Client: The target is a bacterial DNA-binding transcriptional regulator of the XRE family: MAVSYNKLWKLLIDRNMNKTQLCEKAKISTNAMARLGRNEDVRVEVLTKICVELGCTMDEIMEIIPNQ

The starting antibody Fv is: VH: EVQLQQSGPELVKPGASVKMSCKASGYSLFKSVLHWVKQKPGQGLEWIGYILIFIDQAKYNEKFKGKATLTSDKSSSTAYMELSSLTSEDSAVYYCARGSYMQYWGQGTLVTVSA VL: DIVMTQSPATLSVTPGDRVSLSCRASQSIGNSLHWYRQKSHESPRLLIKYATKLESGIPSRFSGSGSGSDFTLSINSVEPEDVGVYYCQNQYDTPWTFGSGTKLEIK

Computed backbone of the complex, before any changes:
Amino acid sequence: MAVSYNKLWKLLIDRNMNKTQLCEKAKISTNAMARLGRNEDVRVEVLTKICVELGCTMDEIMEIIPNQ
Amino acid sequence: EVQLQQSGPELVKPGASVKMSCKASGYSLFKSVLHWVKQKPGQGLEWIGYILIFIDQAKYNEKFKGKATLTSDKSSSTAYMELSSLTSEDSAVYYCARGSYMQYWGQGTLVTVSA
Amino acid sequence: DIVMTQSPATLSVTPGDRVSLSCRASQSIGNSLHWYRQKSHESPRLLIKYATKLESGIPSRFSGSGSGSDFTLSINSVEPEDVGVYYCQNQYDTPWTFGSGTKLEIK
């Protein structure tokens, strides 16, 4: 199983928001943002903070890539 | 076809509170963003806030803080809005809408505040 | 709060006309703009998301354009069923405000 956050980056473009602004608004660390950028695991709390700030669901910011 | 079903009309007195519900028929709202919107008769739309049911967290239009309280019941996948300290200015239709950009709307709940 | 200004307030047209409805934000909101139509005695319906993206099931005569602070909803050839009030909404920053609406009527 692998994770992808490509949906999040597309959503930020639609919202005219950069990663720095998201960190500030959602109160997530730059280290957590860097992990998101590398498609690495983050605490679920990081994802829920983003969802609350953007008014969206987990399915709209991430997806699980099955091993093929 | 999934539809949002809102609770029926309410006739209430000034100073009272009212609690209305929003539920999807045959569909769980657990993974949904649920918005609430006010529309006074003959007037436009006013965004109240949203609730993320899966984490039971809400975000409000500051204008409605203290007036509206958004809650949910995860087990029944039902969202609620309570309006407190009602005045005639609260007489309106209140809609729930599902999705991040409000793709699906309920039929509305009419609230009439009358002395 | 971001103010969404719609014009005209009312637009009376003949079927087949091309129409344009204006929405202006009080600050730049990028593409974070949605359009809804509300027919009489009905709930609003999403038409256009993120300024230009047509929602599934909406006729292709509807289109959206603009970015930043100036946005337009266009109907290429108005049909009688298009009567209603059209609202724009910002989704850039909370509160996610709506415009005051444009009422589209058939002459």
């Amino acid at each position: 199983m692998a994770v992808s956050y490509n949906k999040l980056w597309k959503l930020l473009i639609d919202r005219n928001m950069n990663k720095t602004q998201l960190c500030e608004k959602a109160k997530i660390s730059t280290n957590a943002m860097a992990r998101l950028g590398r498609n690495e695991d983050v605490r679920v709390e990081v994802l829920t903070k983003i969802c609350v700030e953007l008014g969206c669901t987990m399915d709209e910011i991430m997806e699980i890539i099955p091993n093929q | 076809e999934v539809q949002l079903q809102q609770s029926g009309p309410e006739l209430v007195k000034p100073g009272a509170s009212v609690k209305m519900s929003c539920k999807a028929s045959g569909y769980s709202l657990f993974k949904s963003v649920l918005h609430w919107v006010k529309q006074k008769p003959g007037q436009g739309l006013e965004w109240i806030g949203y609730i993320l049911i899966f984490i039971d967290q809400a975000k409000y239009n500051e204008k409605f803080k203290g007036k509206a309280t958004l809650t949910s019941d995860k087990s029944s996948s039902t969202a609620y809005m309570e309006l407190s300290s009602l005045t005639s200015e609260d007489s309106a239709v209140y809609y729930c809408a599902r999705g991040s950009y409000m793709q699906y709307w309920g039929q509305g709940t009419l609230v009439t505040v009358s002395a | 709060d971001i103010v969404m200004t719609q014009s005209p307030a009312t637009l009376s047209v003949t079927p087949g006309d091309r129409v344009s409805l204006s929405c202006r934000a009080s600050q730049s909101i990028g593409n974070s703009l949605h359009w809804y139509r509300q027919k009489s005695h009905e709930s609003p319906r999403l038409l256009i998301k993120y300024a230009t993206k047509l929602e599934s099931g909406i006729p292709s005569r509807f289109s959206g354009s603009g970015s930043g602070s100036d946005f337009t909803l266009s109907i290429n050839s108005v049909e009688p069923e298009d009567v209603g009030v059209y609202y724009c909404q910002n989704q850039y920053d909370t509160p996610w405000t709506f415009g005051s609406g444009t009422k589209l009527e058939i002459k």

Consultant: The structures are modeled, so every effect on binding is a prediction, not a measurement.

Client: Numbering sequentially along each chain, what does VH p.Ser100Val do in the first round?

Consultant: It is expected to hurt. In CDR-H3, Ser100 hydrogen-bonds to target Glu60 and the Gly55 backbone while resting against Cys56. Valine touches Cys56 and Glu60 but has no hydroxyl, so the missing bonds probably explain the loss.

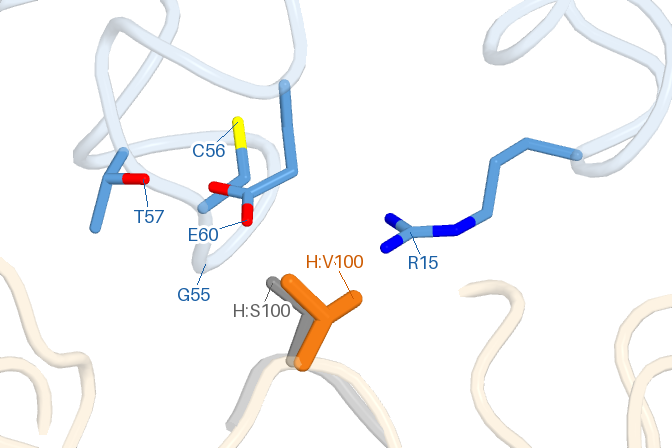
VH p.Ser100Val, with the old side chain gray, the new one orange and target residues, including Gly55, Cys56 and Glu60, blue. These views use one predicted model apiece and draw its polar contacts as dashes; the text follows the consensus of the predictions, so the two can differ.

Client: What about VH p.Ile55Gln + VL p.Tyr50Leu?

Consultant: Predicted affinity decreases. Glutamine keeps isoleucine's contact with target Thr48. Leucine stays against target Asp14 but loses tyrosine's hydrogen bond to Arg15, and contacts with target Met58 and Asn16 disappear elsewhere. Neither substitution can be blamed alone.

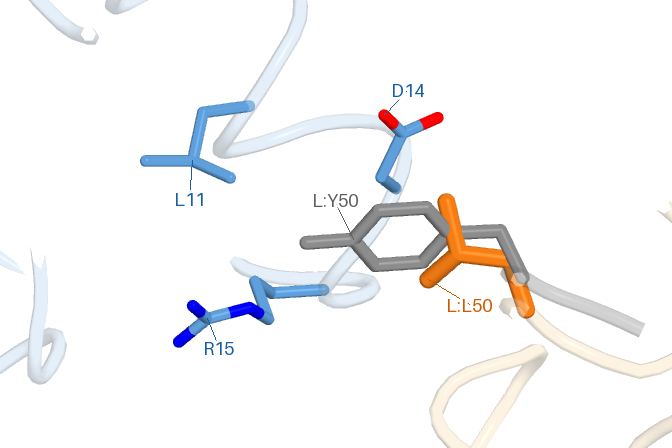
VL p.Tyr50Leu beside target Leu11, Asp14 and Arg15.

Client: And VL p.Ser32Gly + p.Tyr50Glu?

Consultant: The calculation disfavors this pair. Glycine gives up serine's hydrogen bond to the target Asp14 backbone, although VL Asn31 gains one. Glutamate loses the bond to target Arg15 and brings a negative charge near Asp14, plausibly causing repulsion. VL Gln91 also parts from Arg15.

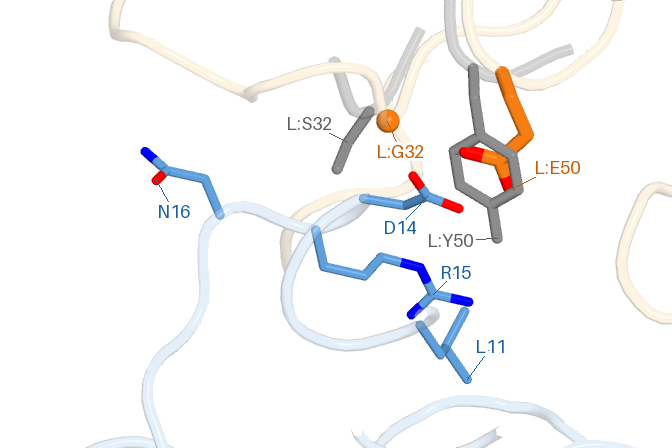
VL p.Ser32Gly + p.Tyr50Glu near target Asp14, Arg15 and Asn16.

Client: How does VH p.Gln57Pro fare?

Consultant: It is predicted to be harmful. Gln57 in CDR-H2 lies against target Val52. Proline might strain the loop's backbone, but the variant cannot be placed reliably, so its contacts are unknown.

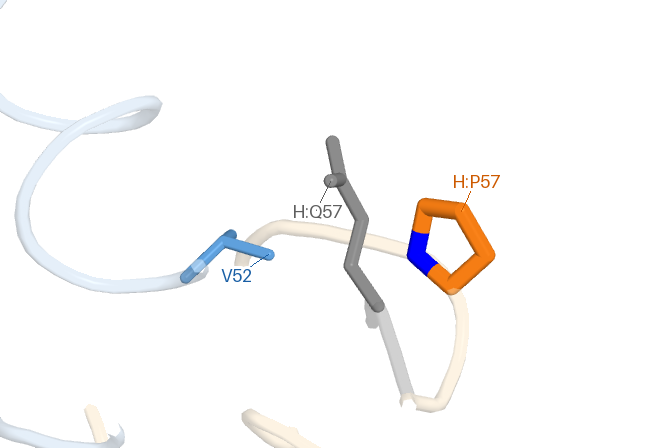
VH p.Gln57Pro with target Val52.

Client: What happens with VL p.Gln91Tyr?

Consultant: Predicted affinity falls. Both side chains at this CDR-L3 position contact target Arg15, but VL Trp96 loses its packing against target Leu54. The larger ring may disturb that neighboring contact.

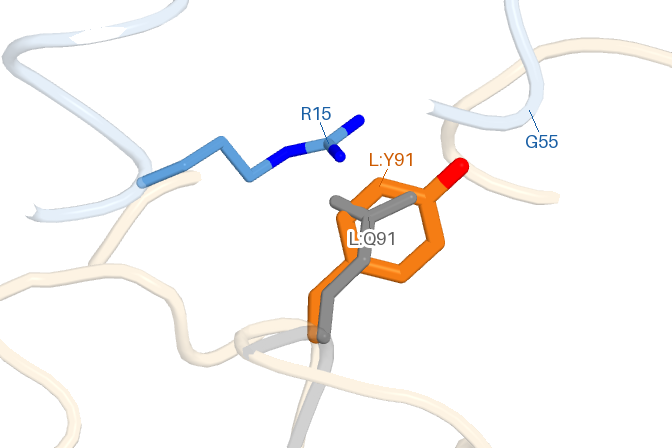
VL p.Gln91Tyr beside target Arg15 and Gly55.

Client: And VH p.Leu52Ser + VL p.Asn31Ile?

Consultant: These are expected to hurt badly. VH Leu52 sits against target Cys51 and Val52, whereas VL Asn31 only grazes target Asp14. Losing leucine's hydrophobic surface is a plausible cause, but paired substitutions and an uncertain structure leave that open.

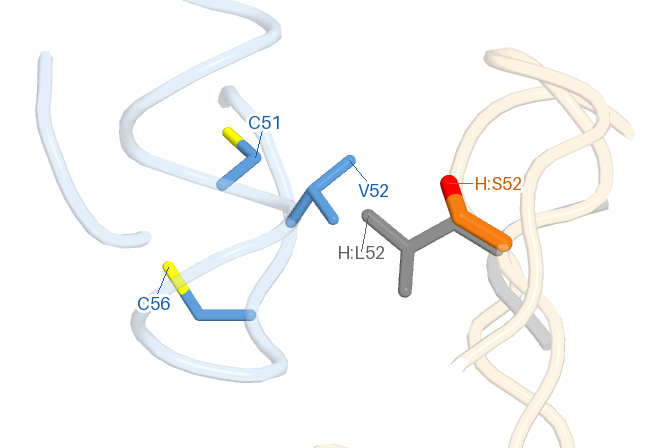
VH p.Leu52Ser with target Cys51, Val52 and Cys56.

Client: What of VH p.Tyr50Arg + VL p.Tyr50Trp?

Consultant: They are strongly disfavored by the calculation, and the starting design remains the reference. VH Tyr50 hydrogen-bonds to the target backbone at Val52 and Gly55, while VL Tyr50 engages target Asp14 and Arg15. No dependable arrangement emerges to show whether the new charge, the larger ring or both are responsible.

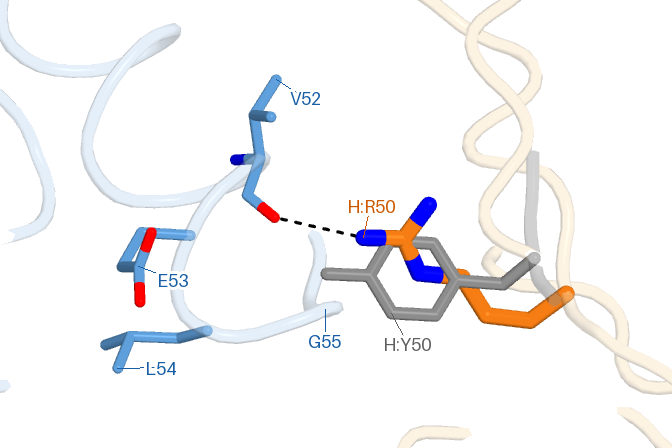
VH p.Tyr50Arg alongside target Val52 through Gly55.

Client: What about VL p.Lys53Arg + p.Tyr92Ser?

Consultant: Predicted affinity increases, and both substitutions enter the reference. Arginine in CDR-L2 preserves the salt bridge to target Asp14. Serine in CDR-L3 trades tyrosine's packing against target Asn16 for a hydrogen bond to the Arg15 backbone, which a short side chain may reach more easily. Elsewhere, VH Tyr50 gains contacts with target Val52 and Glu53, and the VL Ser28 backbone bonds to Asn16. The credit cannot be divided between the two.

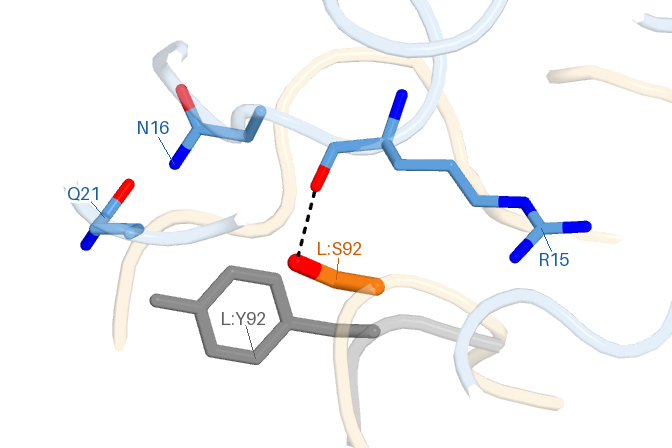
VL p.Tyr92Ser near target Arg15, Asn16 and Gln21.

Client: How does VH p.Leu52Ala compare with that reference?

Consultant: It is predicted to be very harmful. Alanine cannot maintain leucine's contacts with target Cys51 and Val52, and VH Tyr50 loses its bond to the target Glu53 backbone. VH Ile55 picks up Val52, apparently without compensating. This suggests that the helical patch needs a substantial hydrophobic partner.

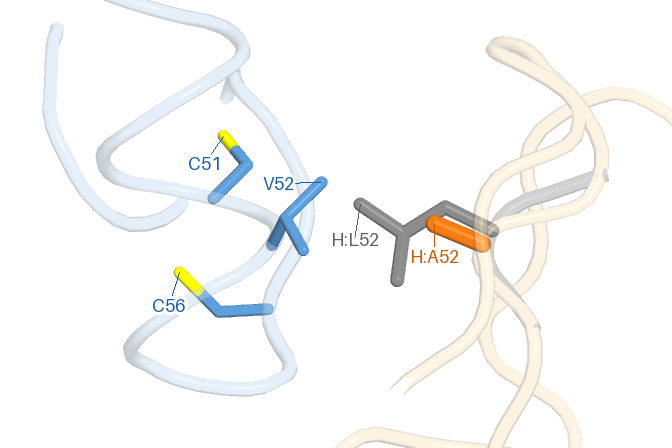
VH p.Leu52Ala beside target Cys51, Val52 and Cys56.

Client: And VH p.Phe54Ile, in the same loop?

Consultant: The calculation disfavors it. Phenylalanine reaches target Met58, while isoleucine finds no lasting partner, perhaps because it is shorter. VH Tyr50 also loses its packing against target Val52, though VL Ser32 gains a bond to target Asp14.

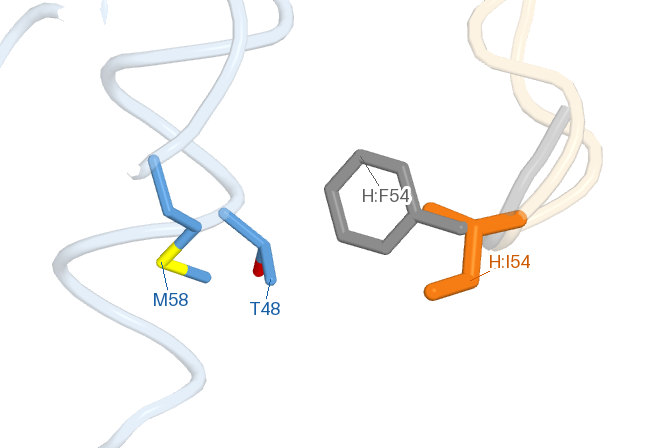
VH p.Phe54Ile with target Thr48 and Met58.

Client: What does VL p.Ser32Tyr do?

Consultant: Predicted affinity decreases sharply. Ser32 in CDR-L1 lies against target Arg15 and shares a backbone-to-backbone hydrogen bond with Asp14. Such a close approach may leave no room for a ring, although the variant's structure is too uncertain to confirm this.

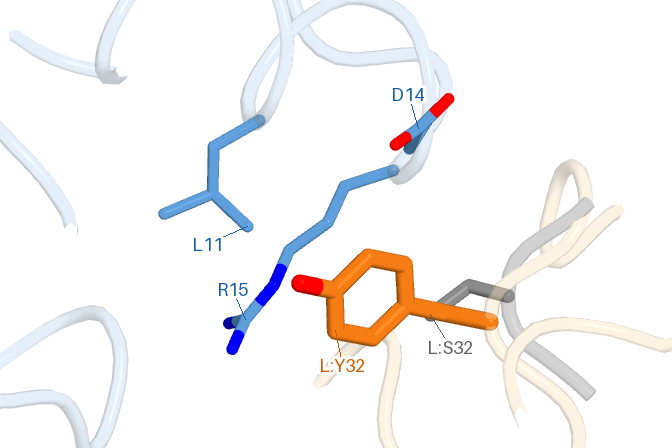
VL p.Ser32Tyr near target Leu11, Asp14 and Arg15.

Client: How about VH p.Tyr50Thr?

Consultant: It is expected to help and joins the reference. Tyrosine bonds to the target backbone at Val52, Glu53 and Gly55, yet threonine merely brushes Gly55. Those local losses do not explain the gain. VL Ser32 adds bonds to the target Asp14 and Arg15 backbones, so the smaller residue may let the Fv settle differently.

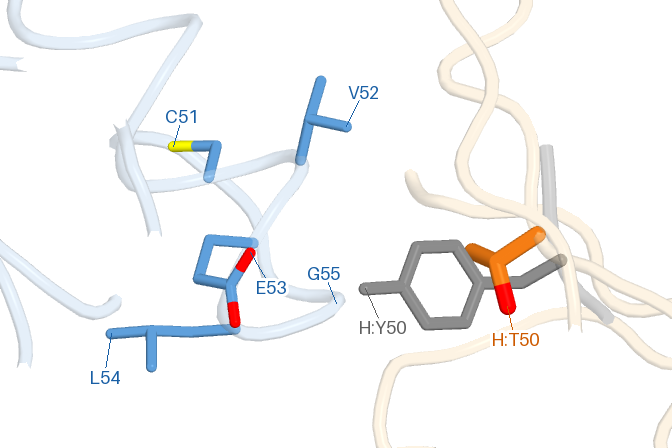
VH p.Tyr50Thr alongside target Cys51 through Gly55.

Client: And VH p.Tyr101Asn?

Consultant: The calculation favors it, so it is carried forward. Tyrosine in CDR-H3 only skims target Glu60, and asparagine makes no persistent contact. VL Tyr50 regains its hydrogen bond to target Arg15, while VL Asn31 and Ser32 lose some bonds to the target backbone. These mixed changes offer no clear explanation.

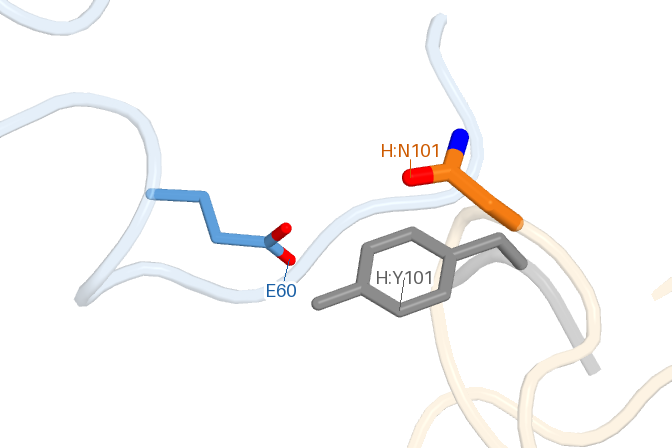
VH p.Tyr101Asn with target Glu60.

Client: What comes of VL p.Gly30Tyr?

Consultant: It is expected to hurt considerably. Glycine hardly meets target Asn16, whereas tyrosine rests against both Ile13 and Asn16. The added contact does not account for the result; CDR-L1 may depend on glycine's small size or backbone freedom.

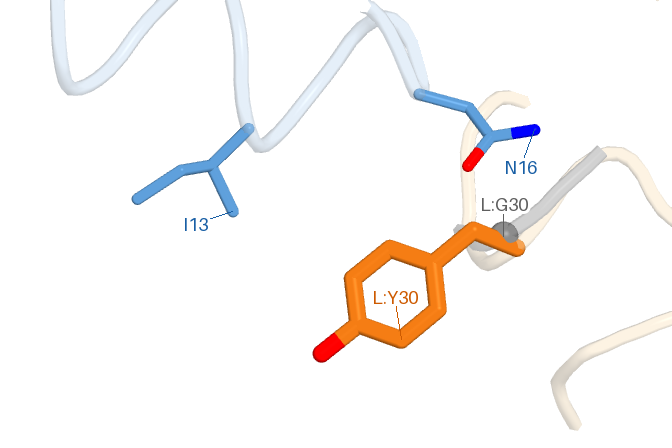
VL p.Gly30Tyr beside target Ile13 and Asn16.

Client: And VL p.Trp96Tyr?

Consultant: Predicted affinity drops steeply. Tryptophan in CDR-L3 presses against target Leu54, while tyrosine makes only glancing contacts, suggesting that the broader ring matters. VL Ser32 also loses its bond to target Asp14, and VL Asp93 comes close to the like-charged target Glu53.

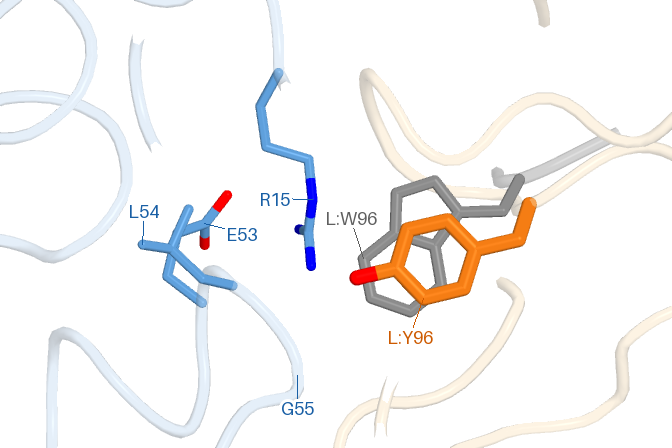
VL p.Trp96Tyr near target Arg15, Glu53, Leu54 and Gly55.

Client: What about VL p.Asp93Thr?

Consultant: It is predicted to be harmful. Aspartate forms a salt bridge with target Lys25, whereas neutral threonine just grazes Met17 and Lys25. VL Ser32 also changes how it bonds to target Asp14, but the lost charge pair is the likeliest cause.

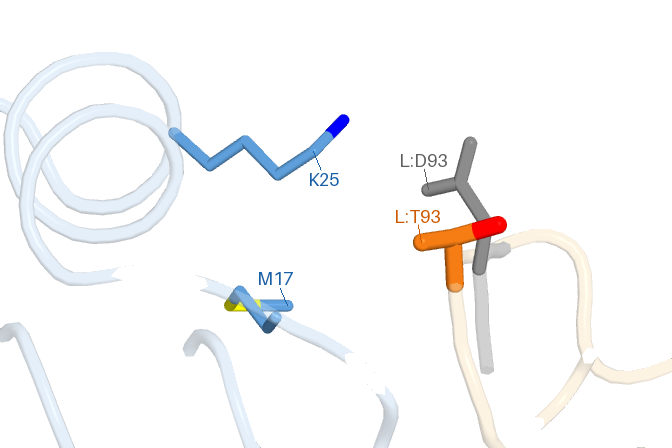
VL p.Asp93Thr with target Met17 and Lys25.

Client: Which design is best overall?

Consultant: The one carrying VH p.Tyr50Thr + p.Tyr101Asn and VL p.Lys53Arg + p.Tyr92Ser. The calculation strongly favors it over the start, and its interface is modeled with confidence: VH: EVQLQQSGPELVKPGASVKMSCKASGYSLFKSVLHWVKQKPGQGLEWIGTILIFIDQAKYNEKFKGKATLTSDKSSSTAYMELSSLTSEDSAVYYCARGSNMQYWGQGTLVTVSA VL: DIVMTQSPATLSVTPGDRVSLSCRASQSIGNSLHWYRQKSHESPRLLIKYATRLESGIPSRFSGSGSGSDFTLSINSVEPEDVGVYYCQNQSDTPWTFGSGTKLEIK

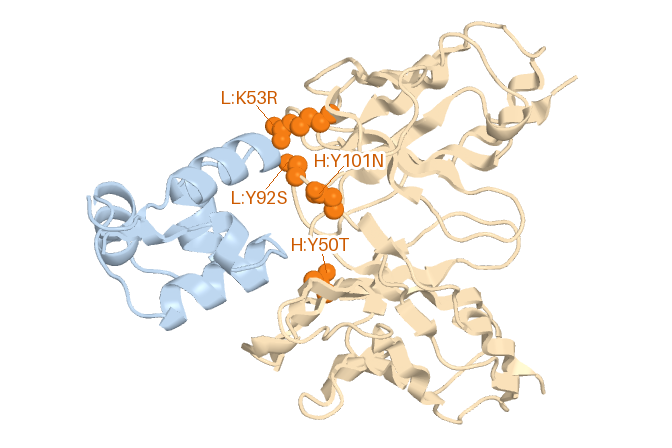
The final complex, with the target pale blue, the binder pale orange and side chains that differ from the start as orange spheres.

Client: So what does this target want from a binder?

Consultant: The predictions favor large hydrophobic side chains at VH Leu52, against target Cys51 and Val52, and at VL Trp96, against target Leu54. They also prefer keeping VH Phe54, VH Gln57 and VL Gln91, although Phe54 has no firm contact in the final model.

Around these, they favor hydroxyl-bearing residues: VH Ser100 for target Gly55 and Glu60, and VL Ser32, Tyr50 and Ser92 for target Asp14 and Arg15. Complementary charges complete the modeled interface, with VL Arg53, VL Asp93 and VH Lys59 meeting target Asp14, Lys25 and Glu53, respectively.

They argue against shrinking the hydrophobic anchors, placing bulky rings at VL positions 30 and 32, putting proline at VH position 57 and, more tentatively, bringing negative charge near target Asp14. More contact is not always preferred: at VH positions 50 and 101, smaller polar residues are predicted to serve better than tyrosine.